# Nanobody mutations against a nuclear transport factor 2 family protein

The starting design was a 117-residue nanobody (VHH) that could not be placed with confidence on its target, a nuclear transport factor 2 family protein from a Solirubrobacterales bacterium. All structures and outcomes here were computed predictions, untested by experiment.

Target sequence: MTPEEKVAREFVSTFNRSELDAFVELLDPEVEIHGMRGLKKGPEEARSWATKKPGGVQQTILIEACESAADRVLLEVKREWRWEEDDELAYTDELFWLFGMRNEKVLSWRPFEDPEEARTAFDA

Starting design: DVQLVESGGGVVQPGGSLRLSCVASGYMFSKQPMGWYRQAPGKEREKVAHIGSQGNAEYADSAKGRFTISRDESKNTVYLQMNSLRPEDTAAYYCRAFDFSGEKMYWGQGTLVTVSS

Predicted structure:
């Protein structure tokens, strides 16, 4: 397992467990998180992005596949949303998480729904 | 933004039936997880039914066998068919939806159901 792959897997683990101090330690000072609600820059904005929101459902990210090349890691992930009241599955989807790495820290994170777009970005 | 509007409440005799509707307006995925909840006077709000993105329905014990949740994706509408109604079903009924794009939970304004002779 490459250092970059280990960092990506730790990113997922700390995100799932809400271990936010450990999560932030994985991040480059200039990290960019391309979130659905806009770009987040720097570790403190990334912390805010990773903070669980009150909302009645919670997400968990399951890694299904991992591919790495140089300073990039591509994860195929299954995202599960479960109702807080009874832990029943509310929704699940498949995503691709693309990481850019620098000095064994996450420099960028970007999600894709389309595998061809993810592949194109990973290969670029 | 998403707005949820419930309808179909009213006064009905014990043993009767009602069908509640919850219409979602605004942008939503066609398979948003949705649910029905109720709150009787002086009680906490409780789950009645959930419907997940794959059509998987789950019911509170008090609703099993009498209530059915269903979805019409073409109308962004979720229904609660309530049969064999009892006085203890008297409550305000609320629709709930989760919007994945904003990661936000929405509630409707409620519709009142009264079961009395």
């Amino acid at each position: 397992m490459t250092p970059e792959e280990k960092v990506a897997r730790e990113f997922v683990s700390t995100f799932n467990r809400s271990e936010l101090d450990a999560f932030v330690e994985l991040l480059d000072p200039e990290v960019e998180i391309h979130g659905m609600r806009g770009l987040k820059k720097g570790p403190e904005e990334a912390r805010s992005w990773a903070t669980k929101k009150p909302g009645g459902v919670q997400q968990t990210i399951l890694i299904e596949a991992c591919e790495s090349a140089a300073d990039r890691v591509l994860l195929e992930v299954k995202r599960e949303w479960r109702w807080e009241e009874d832990d029943e599955l509310a929704y699940t989807d498949e995503l691709f998480w693309l990481f850019g790495m620098r000095n064994e820290k996450v420099l960028s994170w970007r999600p894709f729904e389309d595998p061809e777009e993810a592949r194109t970005a990973f290969d670029a | 933004d998403v707005q949820l509007v419930e309808s179909g409440g009213g006064v009905v005799q014990p043993g009767g039936s009602l069908r509640l509707s919850c219409v979602a307006s605004g942008y939503m995925f066609s398979k948003q997880p949705m649910g029905w909840y109720r709150q009787a006077p002086g009680k906490e709000r409780e789950k009645v039914a959930h419907i997940g993105s794959q059509g998987n329905a789950e019911y509170a014990d008090s609703a099993k066998g009498r209530f059915t949740i269903s979805r019409d994706e073409s109308k962004n509408t979720v229904y609660l068919q309530m049969n064999s109604l009892r006085p203890e079903d008297t409550a305000a009924y609320y629709c709930r939806a989760f919007d994945f794009s904003g990661e936000k939970m929405y509630w409707g304004q409620g519709t009142l159901v009264t079961v009395s002779s």

Residues are numbered sequentially along each chain, not by an antibody scheme. Every mutation was in the binder. Each mutant was made from and compared with the reference, meaning the best design up to that point.

Mutant 1. Arg96Gly removed a long, positive side chain from the base of CDR3. With the starting pose uncertain, the arginine had no assignable partner. With this mutation, the binder likely ranked alongside the reference, which was kept. The pose remained unresolved, and the arginine seemed to contribute little in this background.

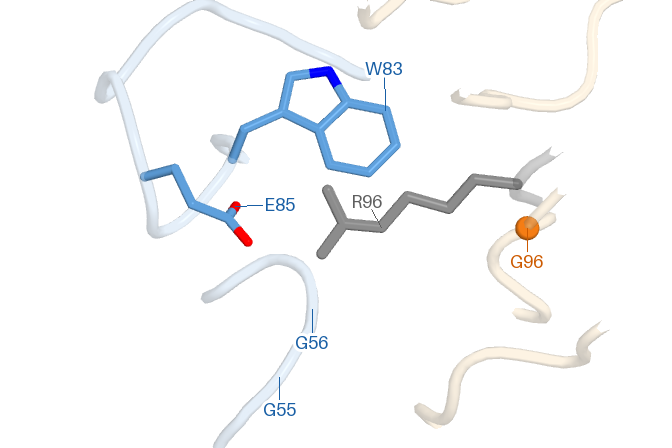
Arg96Gly with target Gly55, Gly56, Trp83 and Glu85, with the old side chain gray, the new one orange and target residues blue, as in all close-ups. Throughout, dashed lines are the polar contacts of just the one model drawn; the description keeps to bonds found in a majority of the models.

Mutant 2. Phe98His/Phe100His replaced two CDR3 phenylalanines, whose contacts were unknown, with smaller, more polar rings. Introducing the pair brought a decline in predicted binding, and it was dropped. Neither histidine could be placed reliably. Lost hydrophobic surface may have mattered at either position.

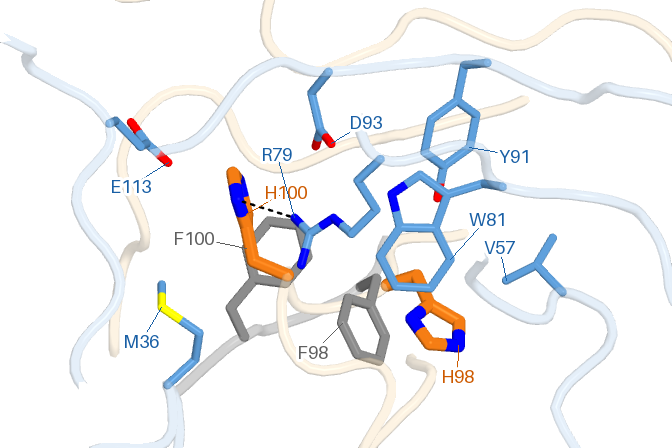
Phe98His/Phe100His with target residues including Val57, Trp81 and Tyr91, the old binder laid onto the new pose.

Mutant 3. Phe98Asn exchanged just one of those rings for a small polar amide. Its predicted effect on binding was unfavorable, so the reference stood. The loss could be assigned to position 98, but there was no dependable pose to explain it.

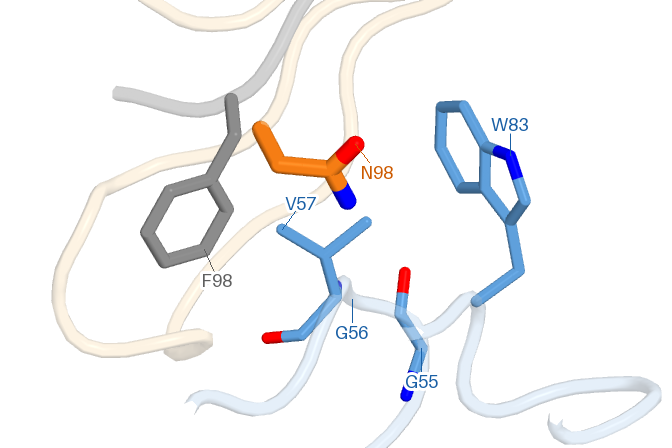
Phe98Asn with target Gly55, Gly56, Val57 and Trp83, the old binder laid onto the new pose.

Mutant 4. Glu103Phe put an aromatic ring in place of a CDR3 acid with no established partner. After this mutation, the binder was predicted to hold the target more loosely than the reference, and Glu103 was kept. The placement stayed uncertain. Simply adding hydrophobic bulk here appeared insufficient.

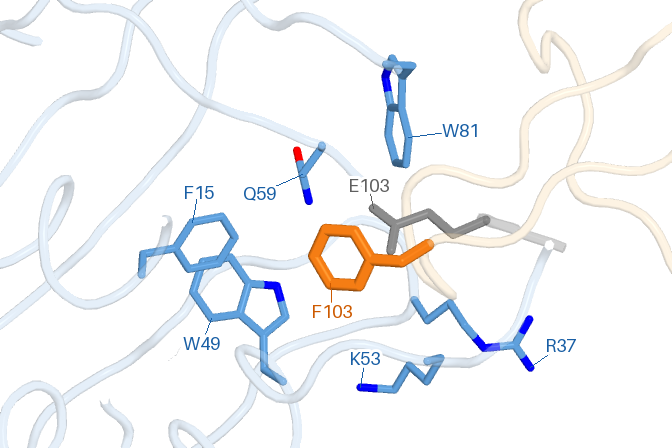
Glu103Phe with target residues including Phe15, Trp49, Gln59 and Trp81.

Mutant 5. Ser53Leu/Glu103Asp made a small CDR2 residue bulky and hydrophobic and shortened the CDR3 acid. Neither original residue had known contacts. Predicted binding suffered, and the pair was discarded. No reliable pose emerged to show which mutation was responsible.

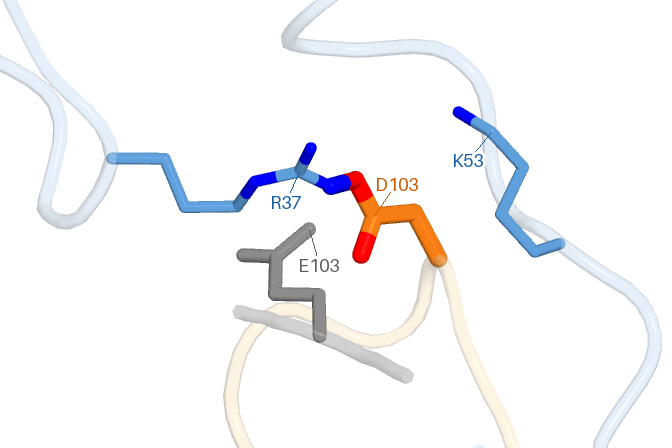
Glu103Asp with target Arg37 and Lys53, the old binder laid onto the new pose.

Mutant 6. Phe98Leu/Phe100Tyr made one of the unplaced CDR3 rings aliphatic and gave the other a hydroxyl. With both, the binder was expected to rank level with the reference, which stayed. Contacts remained unclear, though the pair may have been tolerated because it preserved much of the loop's hydrophobic character.

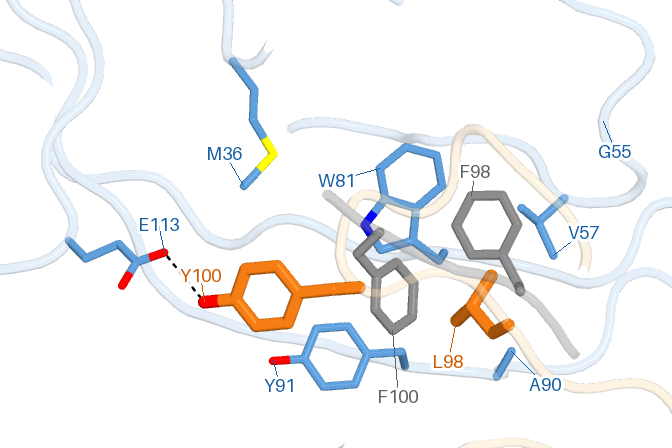
Phe98Leu/Phe100Tyr with target residues including Val57, Trp81, Ala90 and Tyr91.

Mutant 7. Met34Val/Phe100Tyr combined the same tyrosine with a shorter, branched residue in CDR1, again at positions without defined partners. Introducing them lowered predicted binding, and neither was retained. The pose was still undetermined. The methionine position usually faces a nanobody's core, so valine might have disturbed support for the loops, but its effect was not isolated.

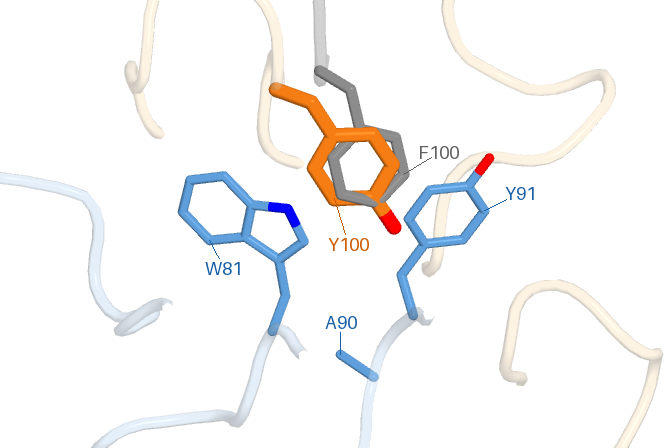
Phe100Tyr with target Trp81, Ala90 and Tyr91.

Mutant 8. Lys31Arg/Gly102Tyr kept a positive charge in CDR1 and replaced a flexible CDR3 glycine with a large ring. What the old residues touched was unknown. The predicted effect on binding was favorable, and this mutant became the reference. The binder now had a defined pose, yet neither new residue touched the target consistently, so direct contacts did not explain the gain. Replacing glycine may have restricted CDR3, although Arg31 could also have contributed.

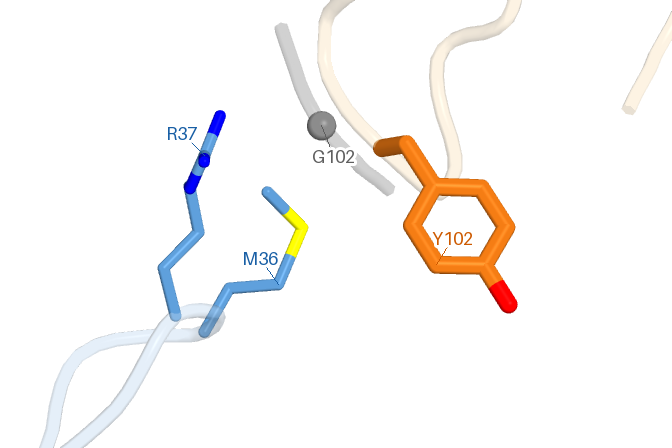
Gly102Tyr with target Met36 and Arg37.

Mutant 9. Arg96Val/Phe98Leu changed two CDR3 residues: Arg96 had formed a salt bridge with target Glu85, and Phe98 had rested against target Val57 and Trp81. After these mutations, the modelled grip was looser than that of the reference, which was kept. The binder could no longer be placed confidently. Losing the charge pair, the ring's packing or both could have been responsible, although mutants lacking Arg96 or carrying Leu98 had been neutral in the starting background.

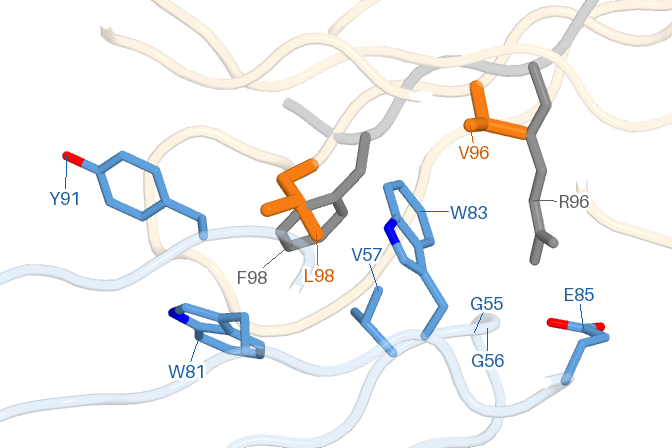
Arg96Val/Phe98Leu with target residues including Val57, Trp81, Trp83 and Glu85.

Mutant 10. Phe98Met/Ser101Thr replaced the ring lying against target Val57 and Trp81 with a flexible chain, and added a methyl group to a CDR3 serine that had grazed target Met36. Computed binding suffered, and the reference stood. The pose again became uncertain. Poorer packing by methionine or crowding by the branched threonine were both plausible causes.

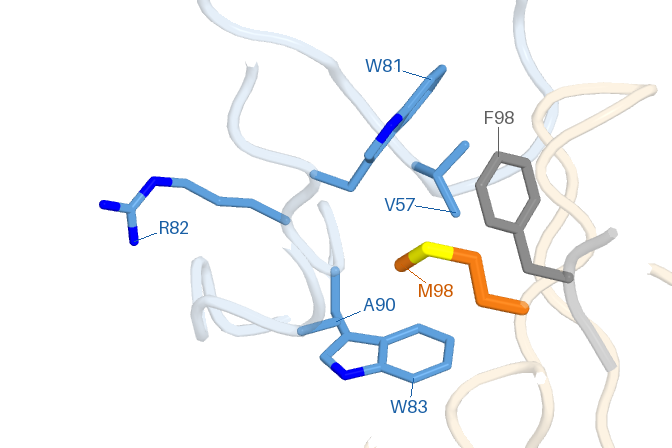
Phe98Met with target residues including Val57, Trp81, Trp83 and Ala90.

Mutant 11. Glu58Gly/Glu103Tyr removed two acids. In CDR2, Glu58 had pressed against the like-charged target Glu88, while in CDR3, Glu103 had made a salt bridge with target Arg79 and leaned on Trp81. With this pair, the binder likely ranked above the reference, and it took over that role. Gly58 only brushed target Asp86, and Tyr103 packed against target Pro54 and Trp81. The pose shifted: binder Lys47 moved its salt bridge from target Asp86 to Glu85, and binder Tyr37 lost its hydrogen bond and packing with Glu85. Binder Phe98 gained contact with target Trp83, and binder Phe100 with target Val57. Relief of charge repulsion and broader packing probably outweighed the losses, though neither mutation was tested alone. Since Glu103Phe had fared worse earlier, any benefit from a ring here may have depended on the hydroxyl or on the other mutations.

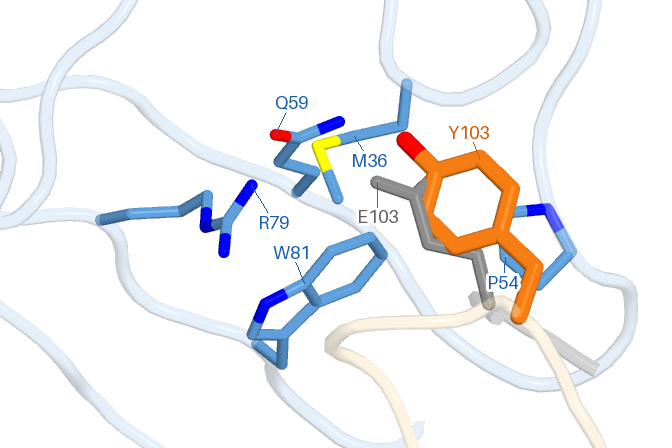
Glu103Tyr with target Met36, Pro54, Gln59, Arg79 and Trp81.

Mutant 12. Gly58Pro/Phe100Ile stiffened the CDR2 position that had skimmed target Asp86 and removed a CDR3 ring nestled among target Val57, Trp81, Ala90 and Tyr91. Introducing the pair gave a decline in predicted binding, and it was dropped. Pro58 lay against target Glu88, while Ile100 reached only Tyr91. As the pose shifted, binder Lys47 returned from target Glu85 to Asp86, binder Tyr37 regained its hydrogen bond to Glu85, and binder Arg96 met target Trp83. Binder Phe98 and Tyr103 lost target Trp83 and Pro54, respectively. Thinner hydrophobic packing across CDR3 was a likely cause, and either mutation could have triggered it.

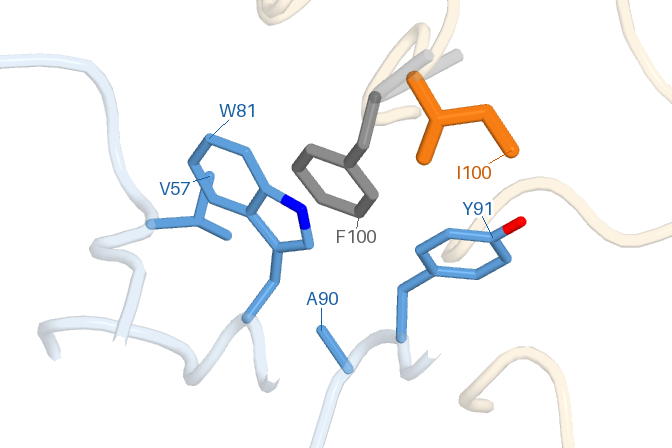
Phe100Ile with target Val57, Trp81, Ala90 and Tyr91.

Mutant 13. Phe98Gly/Tyr102Arg removed two CDR3 rings, which had sat against target Trp83 and Met36, respectively. The predicted effect on binding was about neutral, and the reference was unchanged. Gly98 made no lasting contact, and Arg102 scarcely reached Met36. The contacts did not explain why losing this packing cost so little.

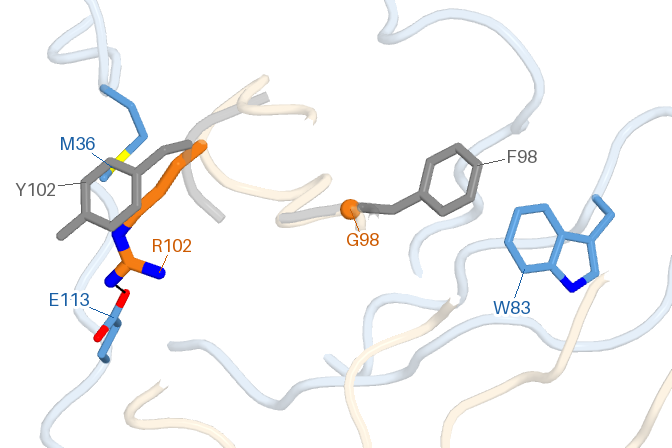
Phe98Gly/Tyr102Arg with target Met36, Trp83 and Glu113.

Mutant 14. Asn56Phe replaced a CDR2 amide that had hydrogen-bonded to target Glu88 and to the backbone of target Leu89. After this mutation, the binder was predicted to hold on far more loosely than the reference, so Asn56 stayed. Phe56 leaned on Glu88 but could form neither bond. This target loop apparently needed a polar partner, and a hydrophobic ring beside its carboxylate was a poor substitute.

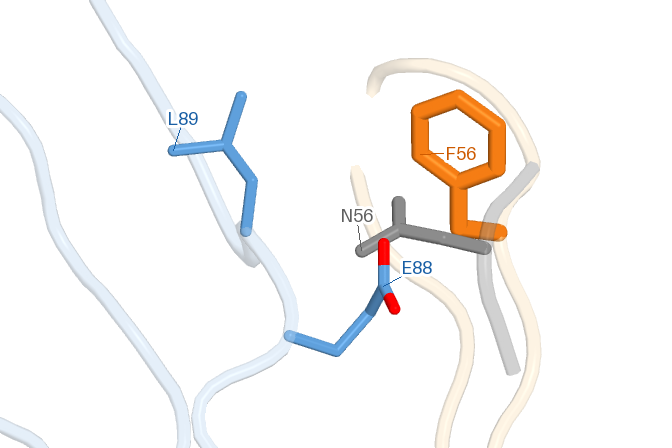
Asn56Phe with target Glu88 and Leu89.

Mutant 15. Phe100Leu put a smaller aliphatic side chain in place of the CDR3 ring that had contacted target Val57, Trp81, Ala90 and Tyr91. Predicted binding improved, and this mutant became the reference. Leu100 kept Trp81 and Tyr91, gave up Val57 and Ala90, and added target Pro54. Binder Ser101 gained a hydrogen bond to target Tyr91 and another, through its own backbone, to target Arg79. Binder Tyr102 gained one to target Glu113. Leucine probably preserved the hydrophobic contact while letting its neighbors settle against polar partners. Isoleucine, which branches nearer the backbone, had not done this, although it had been paired with Gly58Pro.

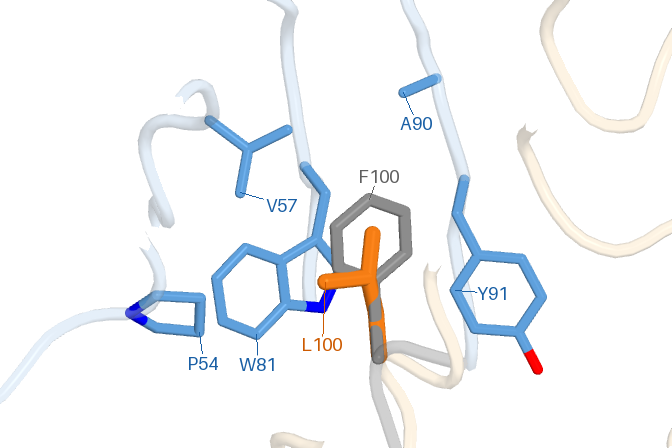
Phe100Leu with target Pro54, Val57, Trp81, Ala90 and Tyr91.

The best design overall was Lys31Arg/Glu58Gly/Phe100Leu/Gly102Tyr/Glu103Tyr. It was predicted to bind far better than the starting design, with a moderately confident interface.

Final design: DVQLVESGGGVVQPGGSLRLSCVASGYMFSRQPMGWYRQAPGKEREKVAHIGSQGNAGYADSAKGRFTISRDESKNTVYLQMNSLRPEDTAAYYCRAFDLSYYKMYWGQGTLVTVSS

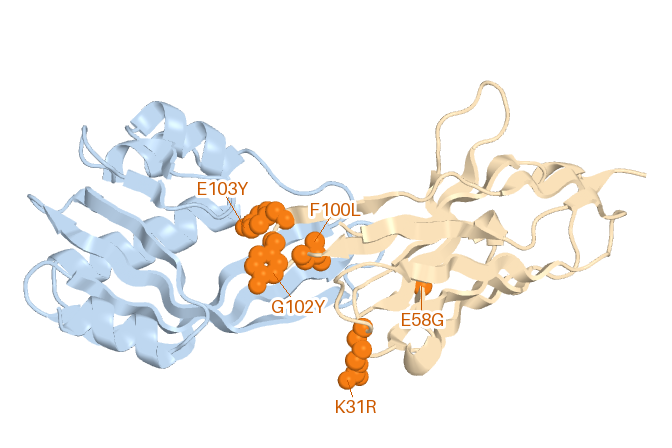
The whole final complex, with the target pale blue, the binder pale orange and the side chains that differ from the start as orange spheres.

Against this target, the predictions favored hydrophobic cover for the strand residues Val57, Trp81, Trp83, Ala90 and Tyr91 and for Pro54 in a loop. Binder Pro33, Phe98, Leu100, Tyr103 and Met105 supplied it. Fit seemed to count for more than size: leucine outranked phenylalanine at 100, and the ring at 98 was dispensable in some pairings, although most mutants that replaced it fared worse.

Around that patch, the predictions favored polar side chains. In the final CDR2, Ser53 and Asn56 hydrogen-bonded to the target backbone at Ala90 and Leu89, respectively, while His50 bonded to target Asp86 and lay against Trp83. The framework's Lys47 offered a positive charge to target Glu85. In CDR3, three hydroxyl-bearing residues made hydrogen bonds: Ser101 to target Arg79, Tyr91 and Asp93, Tyr102 to target Glu113 while resting on Met36, and Tyr103 to target Gln59.

The predictions argued most clearly against a bulky hydrophobic ring in place of binder Asn56. More tentatively, because the mutations came in pairs, they disfavored an acid at binder position 58 beside the target's acidic Glu85, Asp86 and Glu88 loop, and proline at 58 combined with isoleucine at 100.